Student: The target is RNA polymerase sigma factor from Actinomycetes, possibly a single domain of it.
Target sequence: MSHMDCLDPVRKALLDDLDEGFAELFAAHRGLVFTTALRLSGRWADAEDLTAEAFLRAYRALAGYDRDRIAGLQPRAWLMTILMNLWRNCARTRSRKPPPDLRGVPVETADPRESVEGTAARHETGDELQALLGRLPAEQRAAVVLRHVVDLPVSEIATVLKIPQGTVKSHISRGLKRLRALGGAQ
Starting binder sequence: MKKKEKERYIKIYEEYKKNGKINYKELAKILFESDDDDDSFIFAFLLLGPDQRELGINRFKAYIESL

A model of the two together, with the target as the first chain:
């Protein structure tokens, strides 16, 4: 006898009270949605905008869902579907202008359990990997990020991206091989 | 996976246990030098945000324990 679905506090909270349940959904997933948006777009300001818009759309959608749809919700994959739709549309329409000056943009929060030296080293390595992600074709980048940053199984990625599982597997494998080739060429 | 790469990952993790510091540059070098798909989830560890650091550490620990 399994109680796994009965122990999903986000879905339970959404069924009890939309606004409180949404606050729990946001608190539980805001970091993941932001990190995913950042790895896809490569720009902090874009990731902030994508995250805000994704949760706004999530709230509006939930207001229209009936109880059965909320009870069957898979929040991580569902939020990624919203985010992917936004990101694809944003990427198609974005100007080629250089990123704006970062003055006035909130600084990334440091991990308080890490030294100043360790935080700087992690940021340096992450920036290098982020630049390499930007050199992947968009479809490979999305599949790699959903698989390895979001930790979705291939079947859920296929649903999120609306492509066959075999294509998801191909995108991940080719994306990782490309990243390794680009990183090894340093 | 080559034995030398296993030892390098283990050494990085043991140093983390001793002093709380991750050698991110060495970790990335090993990952990019390797053609073994089994360690690709460590690649994701390098991209996780600060509020996901424990998830990354737990993945690394699990990988080391599987070696």
């Amino acid at each position: 006898m399994s109680h796994m679905d009965c122990l999903d506090p986000v879905r339970k909270a959404l069924l009890d009270d939309l606004d409180e349940g949404f606050a729990e959904l946001f608190a539980a997933h805001r970091g993941l949605v932001f990190t995913t948006a950042l790895r896809l777009s490569g720009r902090w300001a874009d990731a902030e905008d994508l995250t805000a818009e994704a949760f706004l759309r999530a709230y509006r959608a939930l207001a229209g869902y009936d109880r059965d749809r909320i009870a069957g919700l898979q929040p991580r994959a569902w939020l990624m579907t919203i985010l992917m739709n936004l990101w694809r549309n944003c990427a198609r329409t974005r100007s080629r202008k250089p990123p704006p000056d970062l003055r006035g943009v909130p600084v990334e929060t440091a991990d308080p359990r890490e030294s100043v030296e360790g935080t700087a080293a992690r940021h340096e390595t992450g920036d290098e990997l982020q630049a390499l992600l930007g050199r992947l074709p968009a479809e490979q980048r999305a599949a790699v990020v959903l698989r390895h940053v979001v930790d979705l199984p291939v079947s859920e990625i296929a649903t999120v991206l609306k492509i066959p599982q075999g294509t998801v597997k191909s995108h991940i494998s080719r994306g990782l091989k490309r990243l390794r080739a680009l990183g090894g060429a340093q | 996976m080559k034995k030398k790469e296993k030892e390098r990952y283990i050494k990085i993790y043991e140093e983390y246990k001793k002093n709380g510091k991750i050698n991110y540059k060495e970790l990335a070098k090993i990952l990019f030098e390797s053609d073994d798909d089994d360690d690709s989830f460590i690649f994701a560890f390098l991209l996780l945000g600060p509020d996901q650091r424990e998830l990354g550490i737990n993945r690394f620990k699990a990988y080391i324990e599987s070696l």
Everything said here about binding is inferred by computation; none of it has been observed in an experiment.

Student: Position 50 of the binder lies in the loop between helices 3 and 4. Does Pro50Asp leave binding intact?

Tutor: Yes, and it is predicted to improve it by a wide margin. The binder's Pro50 only packs against the target's Glu108. Asp50 forms a salt bridge with the target's Arg122 and a hydrogen bond to its His123, though it also sits near the like-charged Glu108. The likely reason is that an acid suits this basic patch better than a proline, which has no charge to offer. Pro50Asp is carried forward, and this design becomes the parent for what follows.

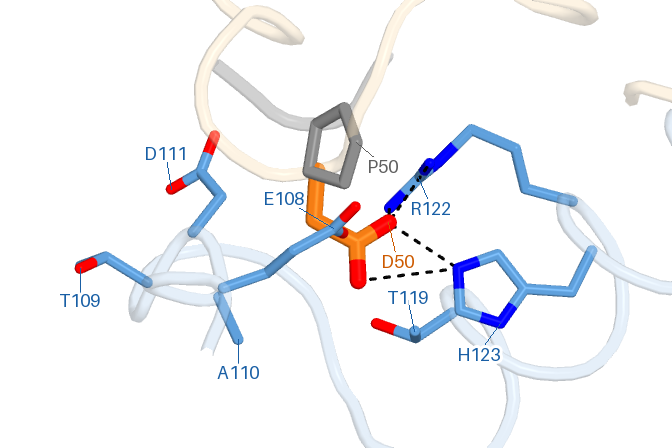
Pro50Asp in close-up, with the old side chain gray, the new one orange, and target residues including Glu108, Arg122 and His123 blue. Only one of the repeated predictions is pictured each time, with dashes for its possible hydrogen bonds; only those that persist from model to model count as bonds in the text.

Student: The next residue in that loop is Asp51. Is the interaction with the target likely to be reinforced by Asp51Phe?

Tutor: No, it is likely undermined, and the predicted loss is large. In the parent, Asp51 makes only slight contact with the target's Thr109. Phe51 packs against the target's Gly31 and Phe34, but the whole binder shifts its position, and its Tyr24 no longer packs on the target's Glu114. Perhaps the bulky aromatic gains its own contacts at the expense of the parent's placement. The parent is unchanged.

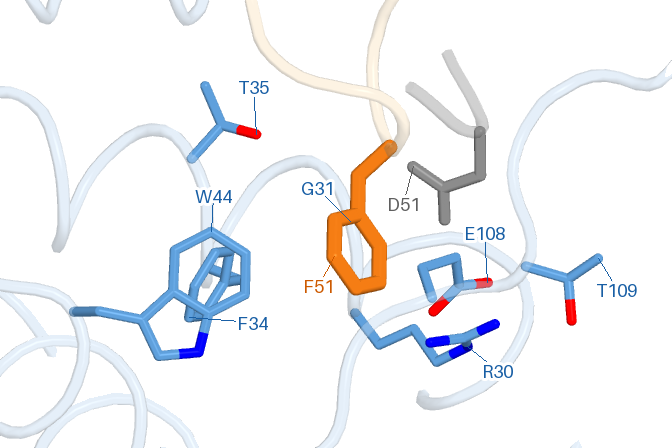
Asp51Phe in close-up, with target residues including Gly31, Phe34 and Thr109.

Student: Now a double mutation where helix 3 runs into the loop: Leu47Phe with Leu48Asp. Tell me whether the pair affects how the binder binds the target.

Tutor: It seems to: binding is predicted to weaken greatly. In the parent, Leu47 packs on the target's Arg39, Leu129, Leu133 and Val149, and its backbone hydrogen-bonds to Arg39. Leu48 lies at the edge, lightly touching residues such as Leu32 and Val149. With both replaced, the model finds no arrangement it trusts, so the new contacts can't be read. A charged Asp48 near greasy residues may be part of the trouble, but the two changes can't be separated. The parent stands.

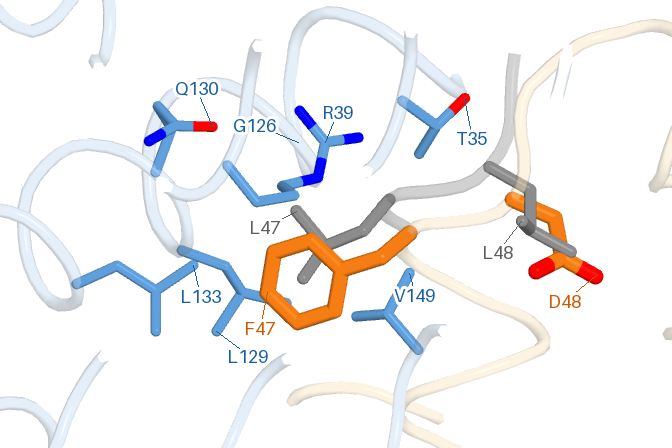
Leu47Phe and Leu48Asp in close-up, with target residues including Arg39, Leu129, Leu133 and Val149.

Student: Rate Phe43Asn plus Arg59Ile, one in helix 3 and one in helix 4, as positive, negative, or null for affinity.

Tutor: Negative, most likely, and strongly so. The parent's Phe43 packs on the target's Leu129, Val144, His148, Val149 and Leu176. Its Arg59 packs on the target's Asp151 and hydrogen-bonds to the backbone of Val149. Here too the predicted complex is too uncertain to show what replaces those contacts. Swapping an aromatic ring for a small polar side chain in an oily pocket is a plausible cause, but losing Arg59 could matter as well. The parent remains in place.

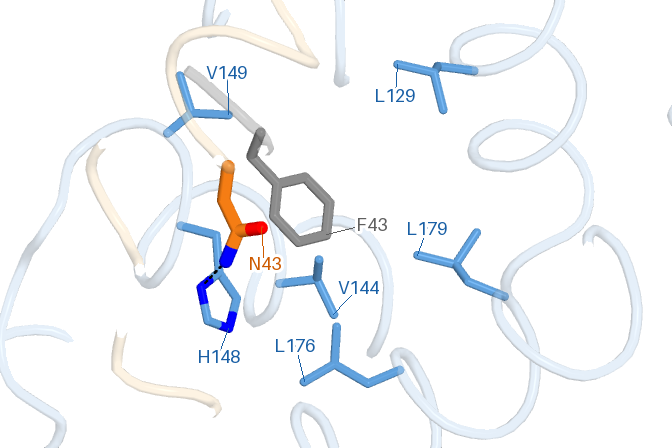
Phe43Asn in close-up, with target residues including Leu129, His148, Val149 and Leu176.

Student: I'm curious about Lys25Arg in helix 2, which keeps the positive charge. Does it make the binder stick better to the target?

Tutor: No, it is predicted to make binding worse. The parent's Lys25 just grazes the target's Thr125, while Arg25 forms salt bridges with the target's Glu124 and Glu128. On paper that looks like a gain. The binder's Leu31 does stop packing on the target's Leu129, but the contacts don't clearly explain the result. The parent keeps Lys25.

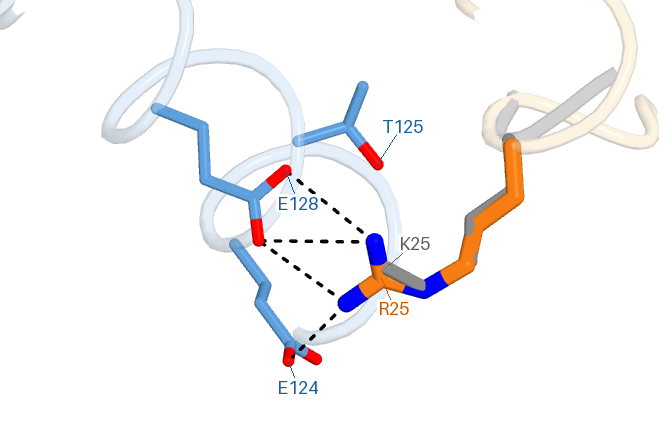
Lys25Arg in close-up, with the target's Glu124, Thr125 and Glu128.

Student: Next, Ser40Val at the start of helix 3 comes together with Asp51Glu in the loop. Does the pair leave binding intact?

Tutor: No, the prediction is that it impairs binding. Val40 packs on the target's His148 just as Ser40 does. Glu51 gains a salt bridge with the target's Arg30, where Asp51 has only a faint contact with Thr109. Meanwhile the binder's Leu47 loses its packing on the target's Leu133. That lost greasy contact may contribute, though neither mutation can be blamed alone. Neither is kept.

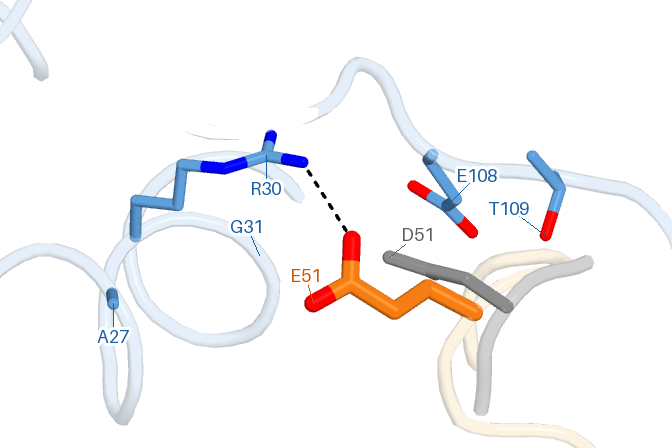
Asp51Glu in close-up, with target residues including Arg30, Glu108 and Thr109.

Student: Asp51Glu also appears with Asp36Leu, in the loop between helices 2 and 3. Is the interaction with the target likely to be reinforced by this pair?

Tutor: No, it is likely undermined, by a large predicted margin. Asp36 lightly touches the target's Arg180 in the parent, whereas Leu36 hydrogen-bonds to Arg180 through its backbone. Glu51 only brushes the target's Phe34 and Thr35, and the binder takes up a different position. Its Leu31 loses both its packing on Leu129 and its backbone hydrogen bond to Arg180. Removing an acid beside Arg180 may hurt, but the pairing leaves that open. The parent is kept.

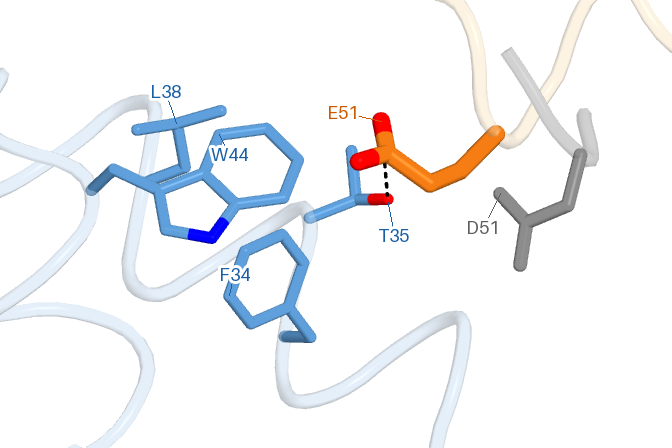
Asp51Glu in close-up, the old binder laid onto the new pose, with the target's Phe34, Thr35, Leu38 and Trp44.

Student: Arg53 opens helix 4. Tell me whether Arg53Pro affects how the binder binds the target.

Tutor: It seems to: binding is predicted to weaken sharply. Arg53 forms salt bridges with the target's Asp111 and Glu114 and packs on both, despite the like charge of Arg122 nearby. Pro53 keeps no lasting contact. The binder's Tyr24 also loses its hydrogen bond to Glu114. The simplest inference is that proline cannot replace a positive charge facing two acids. Arg53 stays in the parent.

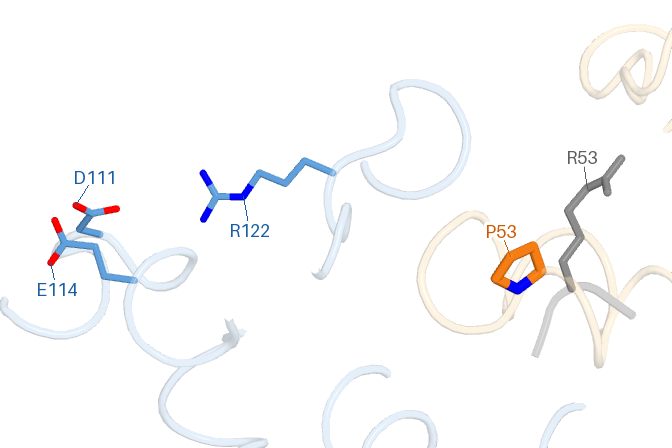
Arg53Pro in close-up, with the target's Asp111, Glu114 and Arg122.

Student: How would you rate Leu31His in helix 2 combined with Asp37Trp in the loop after it: positive, negative, or null for affinity?

Tutor: Negative, most likely, with a large predicted drop. Leu31 packs on the target's Leu129 and hydrogen-bonds through its backbone to Arg180. His31 makes only light contact with Arg180. Asp37 hardly meets the target's His148, and Trp37 finds no stable partner. A more polar side chain probably fits poorly beside Leu129, but Trp37 may share the blame. The parent carries on as before.

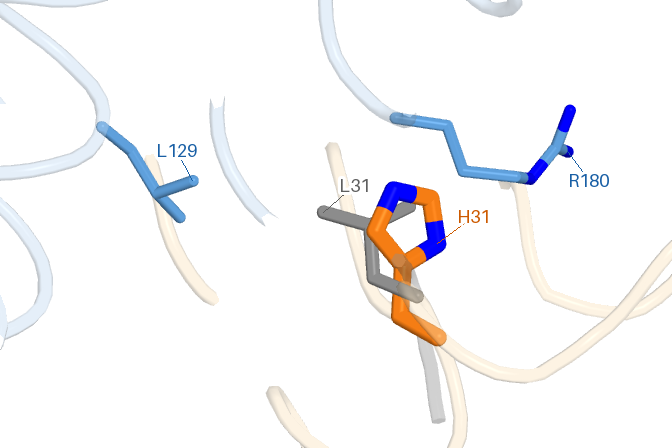
Leu31His in close-up, with the target's Leu129 and Arg180.

Student: I would value your view on a small change in the same loop: does Ser34Ala make the binder stick better to the target?

Tutor: No, it is predicted to make binding worse. The odd part is that the main contact survives: residue 34 hydrogen-bonds to the target's Arg180 through its backbone, with serine or alanine alike. The binder's Arg59 even gains a hydrogen bond to the backbone of His148. Nothing in the contacts accounts for the loss. Ser34 is retained.

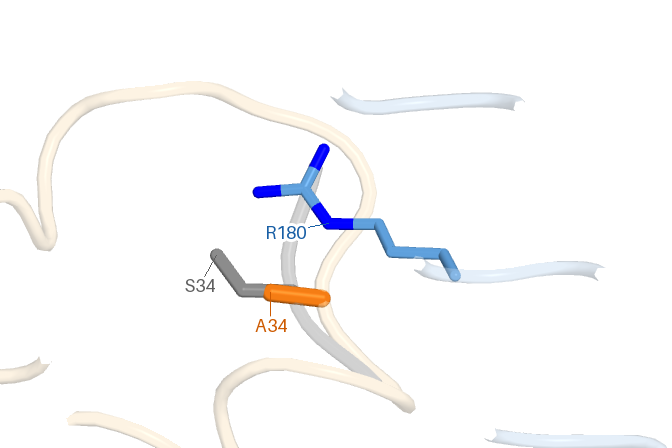
Ser34Ala in close-up, with the target's Arg180.

Student: Leu46Met, in helix 3, arrives with Asp51Glu. Does this design leave binding intact?

Tutor: No, it is expected to impair binding badly. Met46 packs on the target's Thr125 and Leu129, exactly as Leu46 does, and Glu51 has no lasting contact. The visible losses are elsewhere: the binder's Tyr24 gives up its contacts with Glu114, and Tyr16 its hydrogen bond to Arg113. Why these two mutations would cause that is unclear. The parent holds its place.

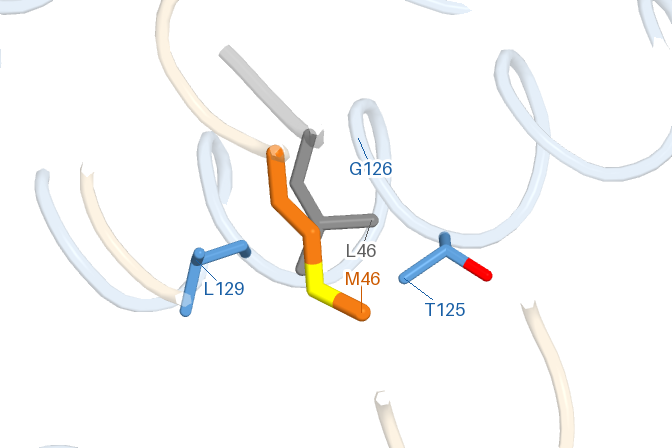
Leu46Met in close-up, with the target's Thr125, Gly126 and Leu129.

Student: Gln52 closes the loop before helix 4. Is the interaction with the target likely to be reinforced by Gln52Tyr?

Tutor: No, it is likely undermined, and heavily. Gln52 hydrogen-bonds to the target's Thr35. Tyr52 instead packs on the target's Gly31 and hydrogen-bonds to the backbone of Leu32. Elsewhere, the binder's Arg59 loses its hydrogen bond to the backbone of Val149. The larger aromatic may disturb neighboring contacts more than it repays. Gln52 remains.

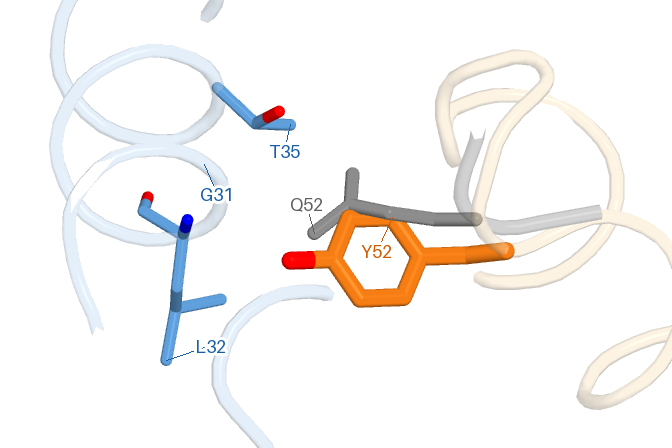
Gln52Tyr in close-up, with the target's Gly31, Leu32 and Thr35.

Student: Back to position 50, now Asp in the parent. Tell me whether Asp50Asn affects how the binder binds the target.

Tutor: It seems to: binding is predicted to weaken. Asp50 has its salt bridge with the target's Arg122 and its hydrogen bond to His123. Asn50 is nearly the same size but uncharged, and it only packs on His123. It does escape the like charge of Glu108, yet the design still falls behind. Losing the negative charge is the likeliest reason, in line with the proline seen here earlier. Asp50 is kept.

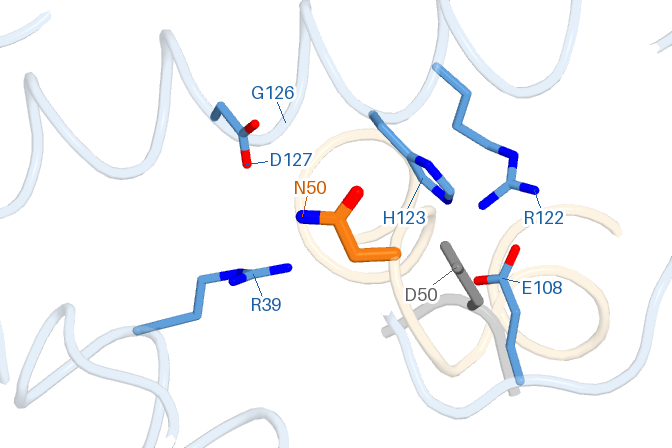
Asp50Asn in close-up, the old binder laid onto the new pose, with target residues including Glu108, Arg122 and His123.

Student: Rate Leu31Val with Asp36Asn, in helix 2 and the loop after it, as positive, negative, or null for affinity.

Tutor: Negative, most likely, and again by a large margin. Val31 keeps the backbone hydrogen bond to the target's Arg180 but loses the packing on Leu129. Asn36 gains a backbone hydrogen bond to Arg180, but gives up the negative charge of Asp36. The shorter side chain at 31 may leave Leu129 poorly covered, though the pair can't be split. The parent is still the one to beat.

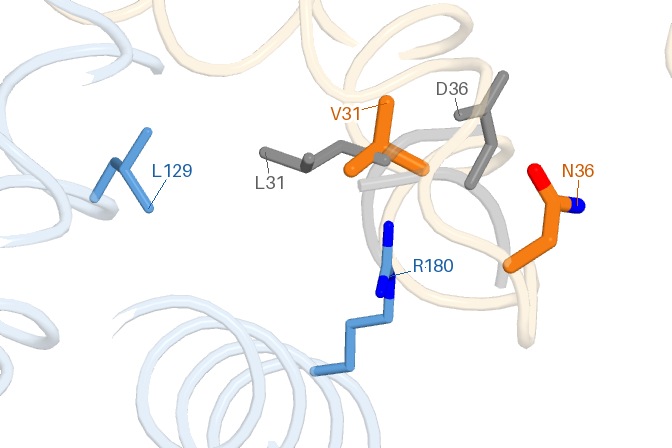
Leu31Val and Asp36Asn in close-up, with the target's Leu129 and Arg180.

Student: Helix 3 gets another pair, Ser40Asp with Ala44Gly. What is your view: does it make the binder stick better to the target?

Tutor: Yes, it is predicted to improve binding. Ser40 packs on the target's His148; Asp40 packs on Leu176 instead and forms a salt bridge with Arg180. Gly44 touches His148 and Val149 only lightly, much as Ala44 touches His148. The new acid beside a basic residue is a reasonable explanation, but Ala44Gly may also contribute. Both mutations are carried forward in a new parent.

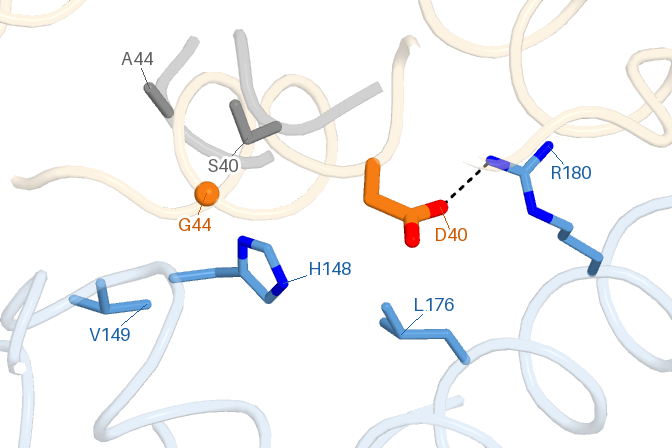
Ser40Asp and Ala44Gly in close-up, the old binder laid onto the new pose, with the target's His148, Val149, Leu176 and Arg180.

Student: On that parent, Asp51Phe returns with Gln52Met beside it. Does the pair leave binding intact?

Tutor: No, it is predicted to impair binding severely. In this parent, Asp51 and Gln52 each make only slight contacts. Phe51 packs on the target's Phe34, Leu38 and Trp44, and Met52 on Gly31 and Leu32. In exchange, the binder's Tyr24 loses its hydrogen bond to Glu114, and Glu54 its salt bridge with Arg113. New greasy contacts apparently don't make up for lost polar ones. The parent is unchanged.

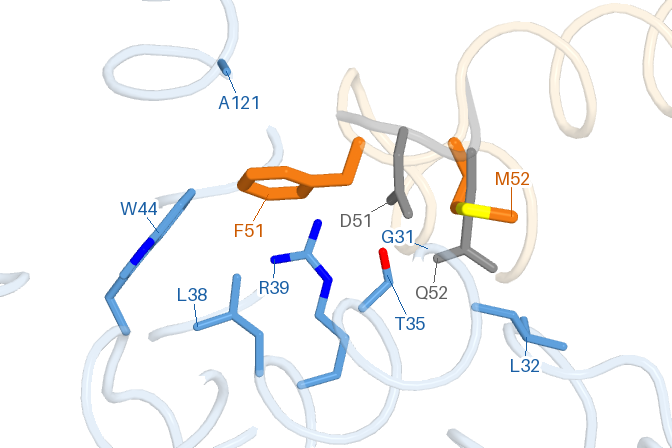
Asp51Phe and Gln52Met in close-up, the old binder laid onto the new pose, with target residues including Gly31, Leu32, Phe34, Leu38 and Trp44.

Student: Which design finishes best, then?

Tutor: The one carrying Pro50Asp, Ser40Asp and Ala44Gly, which is predicted to bind far better than the starting design.
Final binder sequence: MKKKEKERYIKIYEEYKKNGKINYKELAKILFESDDDDDDFIFGFLLLGDDQRELGINRFKAYIESL

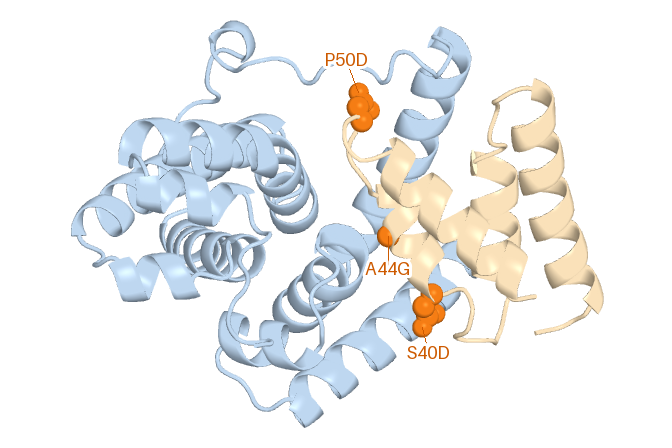
The whole final complex, target pale blue and binder pale orange, with the side chains that differ from the start as orange spheres.

Student: So what does this target want from a binder?

Tutor: The predictions favor a greasy core ringed by matched charges. In the core, the binder's Phe32, Phe43, Leu46 and Leu47 cover target residues such as Leu129, Leu133, Leu176 and Leu179. Leucine also looks preferable at 31, although every change at 31, 43, 46 and 47 came with a partner, so those lessons are tentative.

Around the core, charge matters. Position 50 wants an acid facing Arg122: both proline and asparagine do worse in the predictions. Position 53 wants arginine facing Asp111 and Glu114, at least rather than proline. An acid at 40, near Arg180, looks helpful, but it was only tried alongside Ala44Gly.

The predictions advise against large side chains in the loop at 51 and 52. Phe51 and Tyr52 each do much worse alone, even while making new contacts. Glu51 appears only in weaker pairs, so its own effect is unknown. Lys25 and Ser34 are best left alone, for reasons the contacts don't reveal. They are also a reminder that adding or keeping a contact doesn't guarantee a better predicted binder.